# A nanobody against the Streptomyces sulfate transporter/antisigma-factor antagonist STAS

The nanobody covers a surface of strands and loops on this Streptomyces STAS protein, where tryptophans and small hydrophobic residues lie among charged side chains.

Target sequence: MLTVHRTRHHNGGAELTAYREAYTGGEWQLYVAGEFDEATTGPLADVLDDACRQRAWRIVIDCSAVTFADVAFLRALLTPHAHDIQVVLASPSTAVRRLLQATGTVNRFPVTRRAWSTPTR

Starting nanobody: QVQLQESGGGLVQPGGSLRLSCAASGFTHIVVNMYWVRQAPGEGREWVSVIRIDEGKTYYADSVKGRFTIARDNVKNTLYLLMDSLKSDDTAVYYCAAETKNTETPVLDLHWGQGTQVTVSS

Computed backbone of the complex, before any changes:
């Protein structure tokens, strides 16, 4: 049975939409937009923790619309690595690319042009 | 260029078994993940199984857990899907897929095989 779960959050200029595949232990897809700092990153961190608890093998994050990101955003993205969960960035924005370059973490996050599974079907 | 060729599909009765193979060639890049994905008539693509090459970890969709096994033969560079206890709703075209990265960038490229038909019918 294939089911897509969608959740949406708004928090102080940050937007998050999460699509979960019905497959337990499968891939999760997230869309994030806006400004991410310590005040706004909480819902993203919560969704990433939930993906870890549900044993996702990979999380794909479309961060094409992130306009600002600091170390709070990076810290949230690194949490799944401690659980052997692959974090892949789809179309990272200039703000995200600059953060990864400045922190020396570019090679810790594989990049894709798009997720191979499509939730819009 | 990575080339993927599936084989081993066919017609089988319910409760039967099949072994699918995916011969991979043309490696000029690092293989990161390999997959089996299926598409039933009139349906979208459904992820079946993945193996992470660097760690050898395997993952399965709930619909196939306990019945299907993904395995890789490092010598032959071949990916397998061992399918047991087949049901009519396993009928689909099965595709092999691989994600590769070149050594200069973190960008993943996705490659698909052409598929092999599996039909489970009485």
């Amino acid at each position: 049975m294939l089911t897509v779960h969608r959740t949406r959050h708004h928090n102080g200029g940050a937007e998050l939409t999460a699509y979960r595949e019905a497959y337990t232990g499968g891939e999760w897809q997230l869309y994030v937009a806006g400004e991410f700092d310590e005040a706004t990153t909480g819902p993203l961190a919560d969704v990433l923790d939930d993906a870890c608890r549900q044993r996702a093998w990979r999380i794909v994050i479309d961060c094409s619309a992130v306009t600002f990101a600091d170390v709070a955003f990076l810290r949230a993205l690194l949490t799944p690595h401690a659980h052997d969960i692959q974090v892949v960035l789809a179309s990272p924005s200039t703000a995200v690319r600059r953060l990864l370059q400045a922190t020396g973490t570019v090679n810790r996050f594989p990049v894709t042009r798009r997720a191979w599974s499509t939730p819009t079907r | 260029q990575v080339q993927l060729q599936e084989s081993g599909g066919g017609l089988v009765q319910p409760g039967g078994s099949l072994r699918l193979s995916c011969a991979a060639s043309g490696f000029t890049h690092i293989v990161v993940n390999m997959y089996w994905v299926r598409q039933a008539p009139g349906e979208g693509r459904e992820w079946v199984s993945v193996i992470r090459i660097d760690e050898g970890k395997t993952y399965y969709a709930d619909s196939v857990k306990g019945r299907f096994t993904i395995a890789r033969d490092n010598v032959k560079n071949t990916l397998y899907l061992l399918m047991d206890s087949l049901k009519s709703d396993d009928t689909a075209v099965y595709y092999c897929a691989a994600e590769t990265k070149n050594t200069e960038t973190p960008v993943l490229d996705l490659h698909w095989g052409q598929g092999t038909q599996v039909t489970v019918s009485s």

Structures and outcomes alike come from computation, and none has been measured. Numbering is sequential along each chain rather than by an antibody scheme. Each step is compared with the parent, the best design so far.

## 1. Val50Gly, Lys57His, Glu99Gln, Val107Trp

What do these mutations across CDR2 and CDR3 do?

Prediction: They are expected to hurt binding severely. In the parent, binder Val50 and Val107 rest against target Trp57 and Val111, while binder Lys57 and Glu99 form salt bridges with target Asp84 and Arg58. The variant cannot be placed reliably, perhaps because packing and charge pairing are removed together.

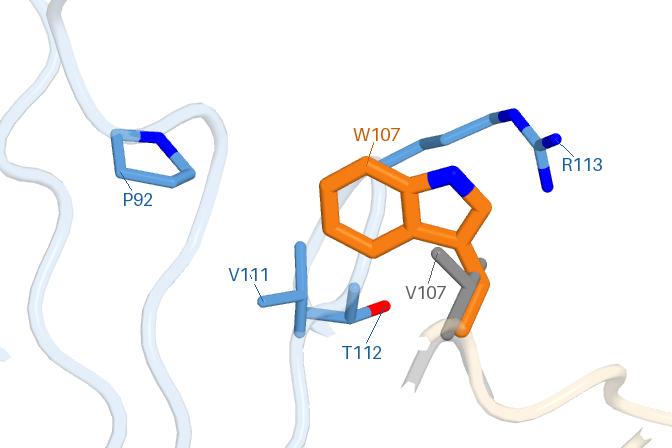
Val107Trp overlaid on the parent's pose near target Val111 and Arg113, with the old side chain gray, the new orange and target residues blue. Dashes in these pictures mark polar contacts in a single prediction; the text counts only contacts that most of the models share.

## 2. Val50Leu, Tyr59Lys

How does CDR2 fare with leucine and lysine?

Prediction: The pair is predicted to be strongly deleterious. Both original residues pack against target Trp57. Extra bulk and a charge in place of a ring may disturb that packing, though no dependable pose emerges.

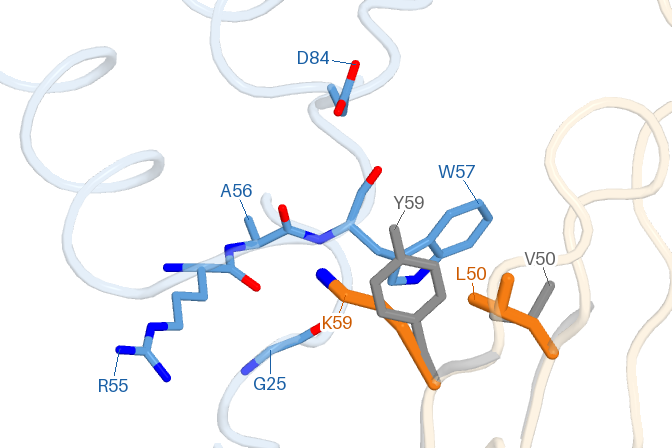
Val50Leu and Tyr59Lys overlaid on the parent's pose near target Trp57.

## 3. Val50Met, Asp109Gln

What follows from a longer CDR2 side chain and one less CDR3 acid?

Prediction: Binding is predicted to be greatly impaired, and the binder's placement becomes uncertain. Methionine may crowd target Trp57, and glutamine cannot reproduce the salt bridge from binder Asp109 to target Arg113.

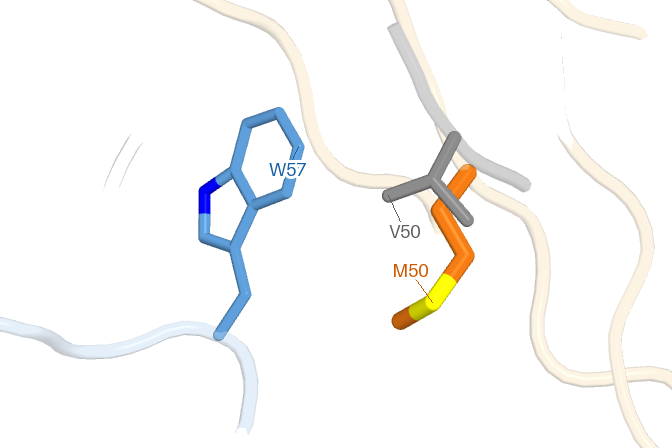
Val50Met beside target Trp57.

## 4. Asn33Asp

What if a CDR1 amide becomes an acid?

Prediction: This mutation alone is expected to hurt badly. Binder Asn33 touches target Trp57 and hydrogen-bonds to target Gln86. Aspartate yields no reliable pose despite its similar size, suggesting that neutrality or hydrogen-bond donation matters here.

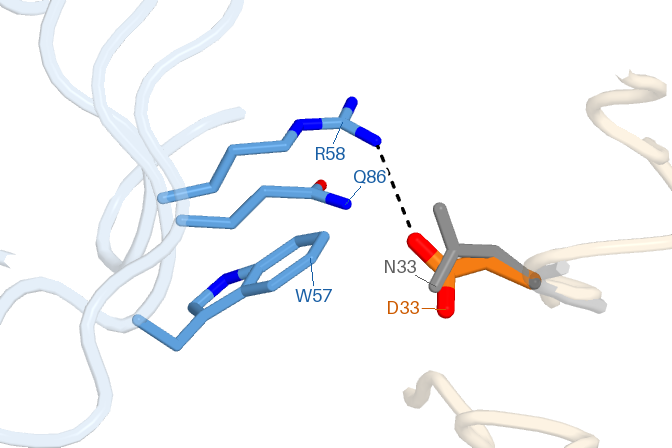
Asn33Asp with target Trp57, Arg58 and Gln86.

## 5. Glu99Ile, Val107Leu

How does a more hydrophobic CDR3 compare?

Prediction: It is predicted to impair binding sharply, leaving the complex poorly defined. Isoleucine cannot pair with target Arg58 as glutamate does. That is a plausible cause, although leucine also replaces a valine lying against target Val111.

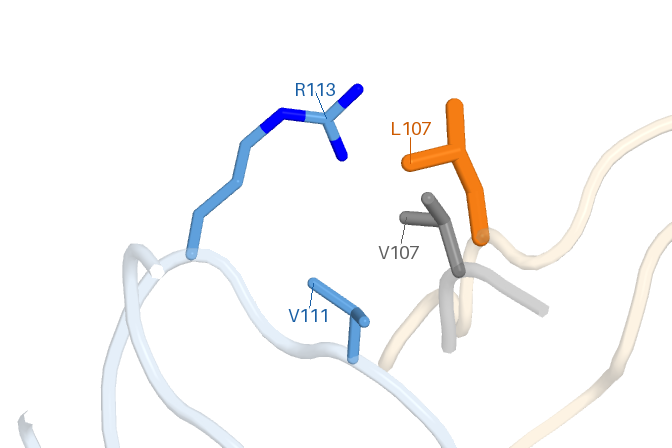
Val107Leu overlaid on the parent's pose near target Val111 and Arg113.

## 6. Val50Ile, Leu108Thr

What is the effect of these branched replacements?

Prediction: A strongly deleterious effect is predicted, with no trustworthy pose. Binder Leu108 in CDR3 covers target Val88 and Pro110, and its backbone hydrogen-bonds to that of target Val111. Small, polar threonine may cover this patch poorly, while isoleucine may crowd target Trp57.

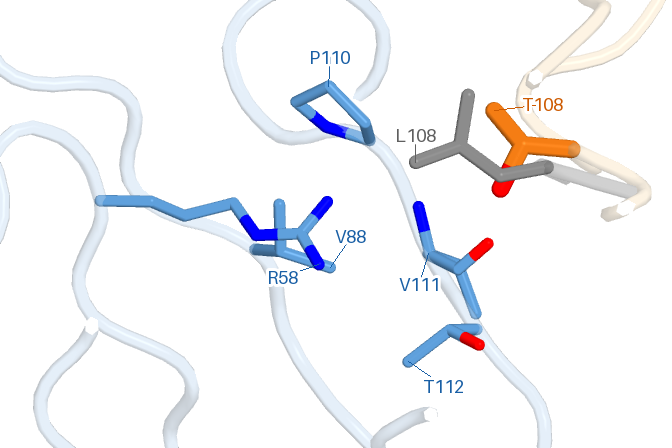
Leu108Thr overlaid on the parent's pose near target Val88 and Pro110.

## 7. Arg52Pro, Leu108Ile

What happens with proline in CDR2 and isoleucine in CDR3?

Prediction: Together they are expected to hurt greatly. Binder Arg52 lies against target Trp57 and hydrogen-bonds to the backbone of target Asp84, a bond proline cannot donate. Isoleucine may also fit target Val88 differently, but the modelled complex is too uncertain to tell.

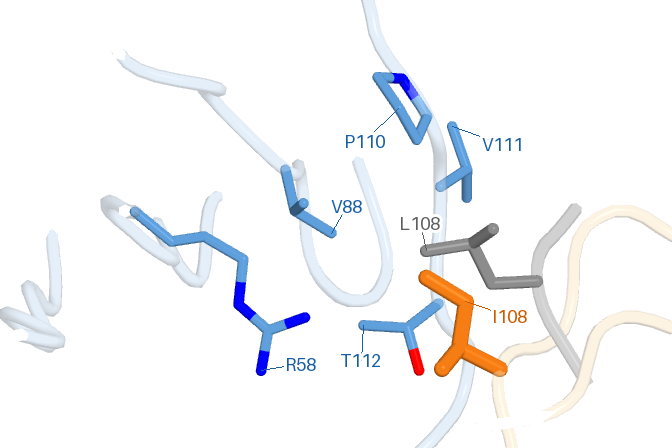
Leu108Ile with target Val88, Pro110 and Val111.

## 8. Arg52Thr, Lys57Asn, Glu99Gln, Pro106Tyr

What if three charges go and a tyrosine enters CDR3?

Prediction: The combination is predicted to be highly deleterious, and no convincing pose results. It removes the charges facing target Asp84 and Arg58, and puts a large ring where proline meets target Val106 and Val111. Any of these could contribute.

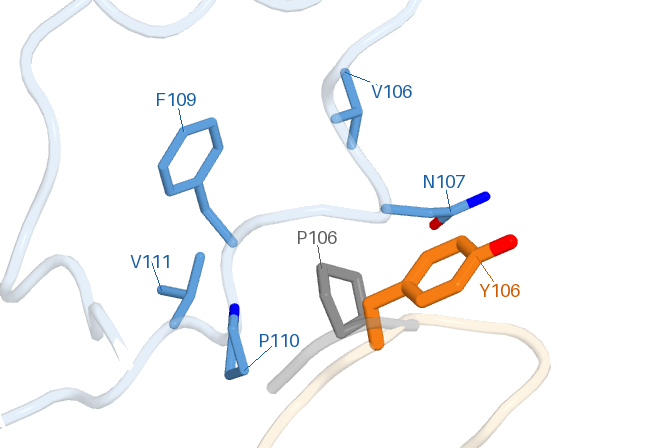
Pro106Tyr overlaid on the parent's pose near target Val106 and Val111.

## 9. Asn33Gln, Val50Phe, Glu55His, Glu99Trp

How do larger residues across the CDRs fare?

Prediction: They are predicted to impair binding severely. Histidine removes a negative charge near target Asp84, but glutamine and phenylalanine may crowd target Trp57, and tryptophan forfeits the salt bridge to target Arg58. Without a credible pose, these remain inferences.

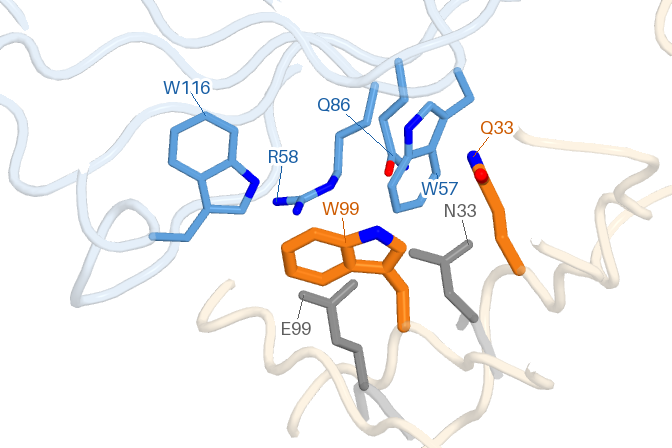
Glu99Trp and Asn33Gln with target Trp57, Arg58 and Gln86.

## 10. Tyr59Thr

What does threonine do in place of this CDR2 tyrosine?

Prediction: It is expected to hurt substantially. The ring that meets target Trp57 is gone, and the binder's position becomes unclear. Consistent with step 2, a broad aromatic surface seems important here.

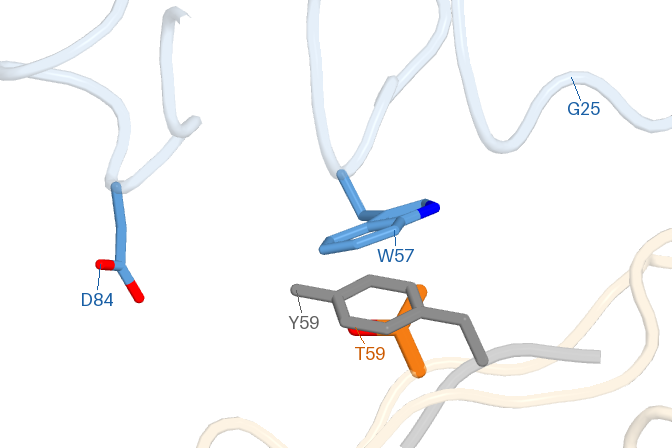
Tyr59Thr with target Gly25, Trp57 and Asp84.

## 11. Tyr35Arg

What if a CDR1 tyrosine becomes arginine?

Prediction: The mutation is predicted to be neutral, and the starting design remains the parent. Binder Tyr35 contacts target Trp57 and Trp116 and hydrogen-bonds to target Arg58, whereas arginine puts a like charge beside Arg58. The pose shifts, costing binder Asn33 and Asp109 their contacts. In possible compensation, binder Arg52 gains a salt bridge to target Asp84 and binder Trp112 meets target Pro119.

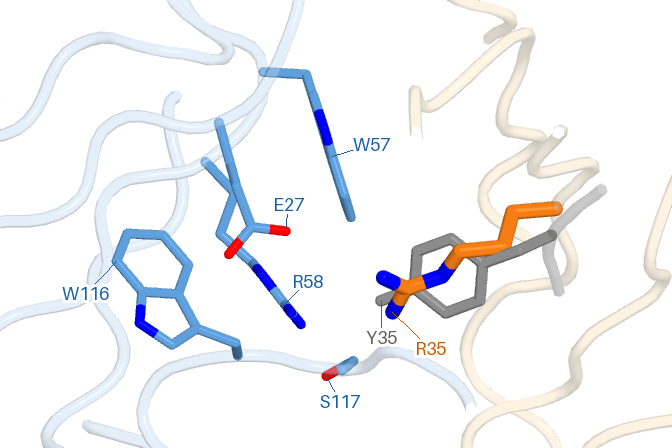
Tyr35Arg with target Trp57, Arg58 and Trp116.

## 12. Pro106Asn

How does asparagine compare with proline in CDR3?

Prediction: It is predicted to improve binding and is carried forward. Proline's packing gives way to hydrogen bonds with the backbone of target Val106 and Phe109, while the backbone bond to target Val111 persists. An amide suits exposed backbone, which may outweigh losses elsewhere, including binder Asp109's salt bridge.

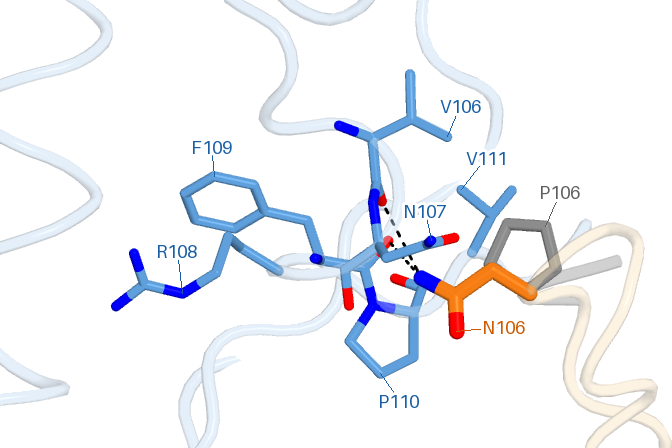
Pro106Asn with target Val106, Phe109 and Val111.

## 13. Glu55Thr, Leu110Tyr

What comes of threonine in CDR2 and tyrosine in CDR3?

Prediction: The pair is expected to help, giving a new parent. Threonine only grazes target Asp84 but removes a like charge beside it. Tyrosine brushes target Arg58 and Thr112, replacing a leucine that has no consistent contact after step 12. Reduced repulsion is a plausible explanation, though neither mutation is tested alone.

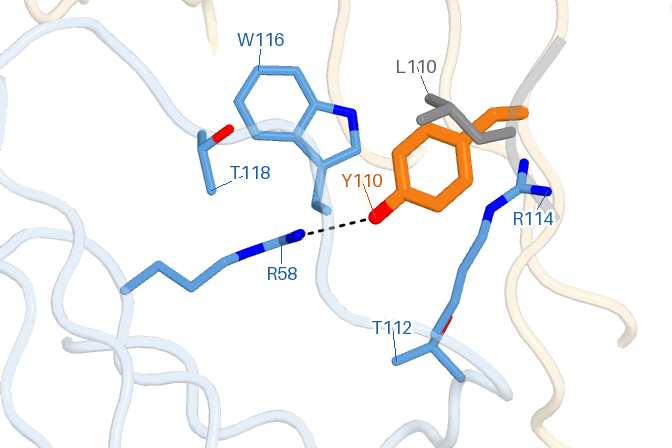
Leu110Tyr with target Arg58, Thr112 and Trp116.

## 14. Asn33Pro, Arg52Ile, Lys57Arg, Tyr110Pro

What do two prolines and a revised CDR2 do?

Prediction: They are predicted to be deleterious, so the parent stays. In a shifted pose, binder Pro33 and Ile52 still touch target Trp57, and binder Arg57 keeps a salt bridge to target Asp84. However, the polar bonds from positions 33 and 52 to target Gln86 and Asp84 disappear, and binder Pro110 finds no lasting partner. Packing alone may be insufficient here.

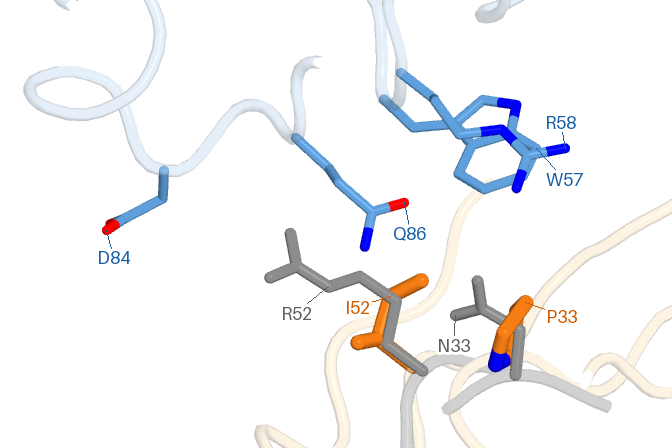
Arg52Ile and Asn33Pro with target Trp57, Asp84 and Gln86.

## 15. Ile30Pro, Thr55Asn, Lys101Leu, Tyr110Leu

How does this set, spanning all three CDRs, compare?

Prediction: It is predicted to be beneficial, and all four mutations are kept. Binder Asn55 hydrogen-bonds to target Asp84, and the restored Leu110 settles against target Trp116. Either could contribute. Binder Leu101 has less contact with target Pro110 than lysine does, and position 30 makes no regular contact before or after, so contacts suggest no benefit from those two.

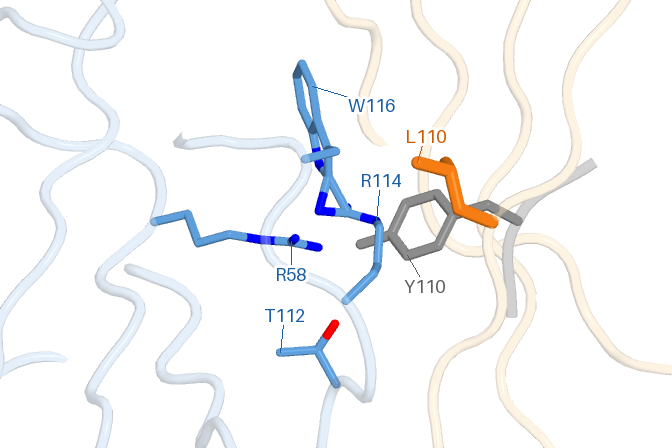
Tyr110Leu with target Arg58 and Trp116.

## 16. Val107Trp

What does this CDR3 tryptophan do by itself?

Prediction: A neutral effect is expected, and the parent is retained. Valine only skims target Val111 and Arg113, while tryptophan lies against both and against target Thr112. The added contact brings no evident gain. This hints that the other mutations drive the loss in step 1, although the parent differs.

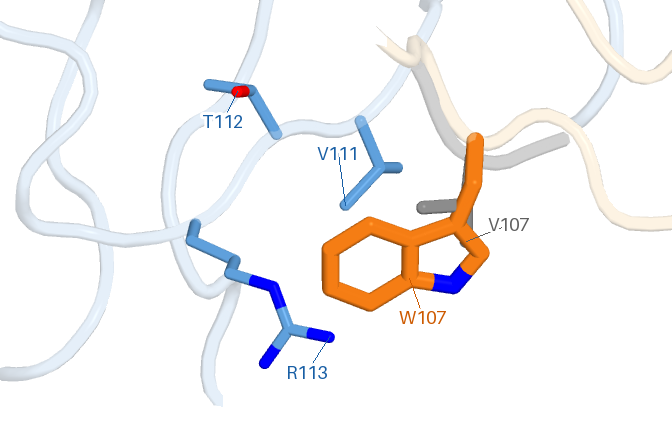
Val107Trp with target Val111, Thr112 and Arg113.

## What this target wants from a binder

The best design comes from step 15: QVQLQESGGGLVQPGGSLRLSCAASGFTHPVVNMYWVRQAPGEGREWVSVIRIDNGKTYYADSVKGRFTIARDNVKNTLYLLMDSLKSDDTAVYYCAAETLNTETNVLDLHWGQGTQVTVSS

It differs from the start by Ile30Pro, Glu55Asn, Lys101Leu and Pro106Asn. It is predicted to bind far better, with moderate confidence in the modelled interface.

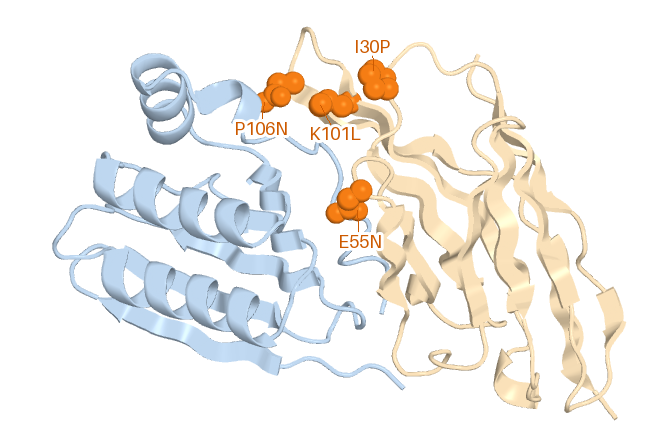
The final complex, with the target pale blue, the binder pale orange and side chains that differ from the start as orange spheres.

The predictions favor surrounding target Trp57 with binder Asn33, Tyr35, Val50, Arg52 and Tyr59. Single mutations support a neutral amide at 33 and an aromatic ring at 59, whereas 35 tolerates arginine. Near target Asp84, they favor positive side chains at binder positions 52 and 57 and a neutral hydrogen-bonding one at 55.

In CDR3, the predictions favor asparagine at 106 to engage the target backbone. The best design also keeps leucines at 108 and 110 against target Val88, Pro110 and Trp116, and acids at 99 and 109 opposite target Arg58, Arg114 and Arg113.

The predictions argue against aspartate at binder position 33 and threonine at 59, and give no reason to put tryptophan at 107. They also discourage replacing binder Val50, Arg52, Glu99 or Leu108, though that evidence comes only from combined mutations.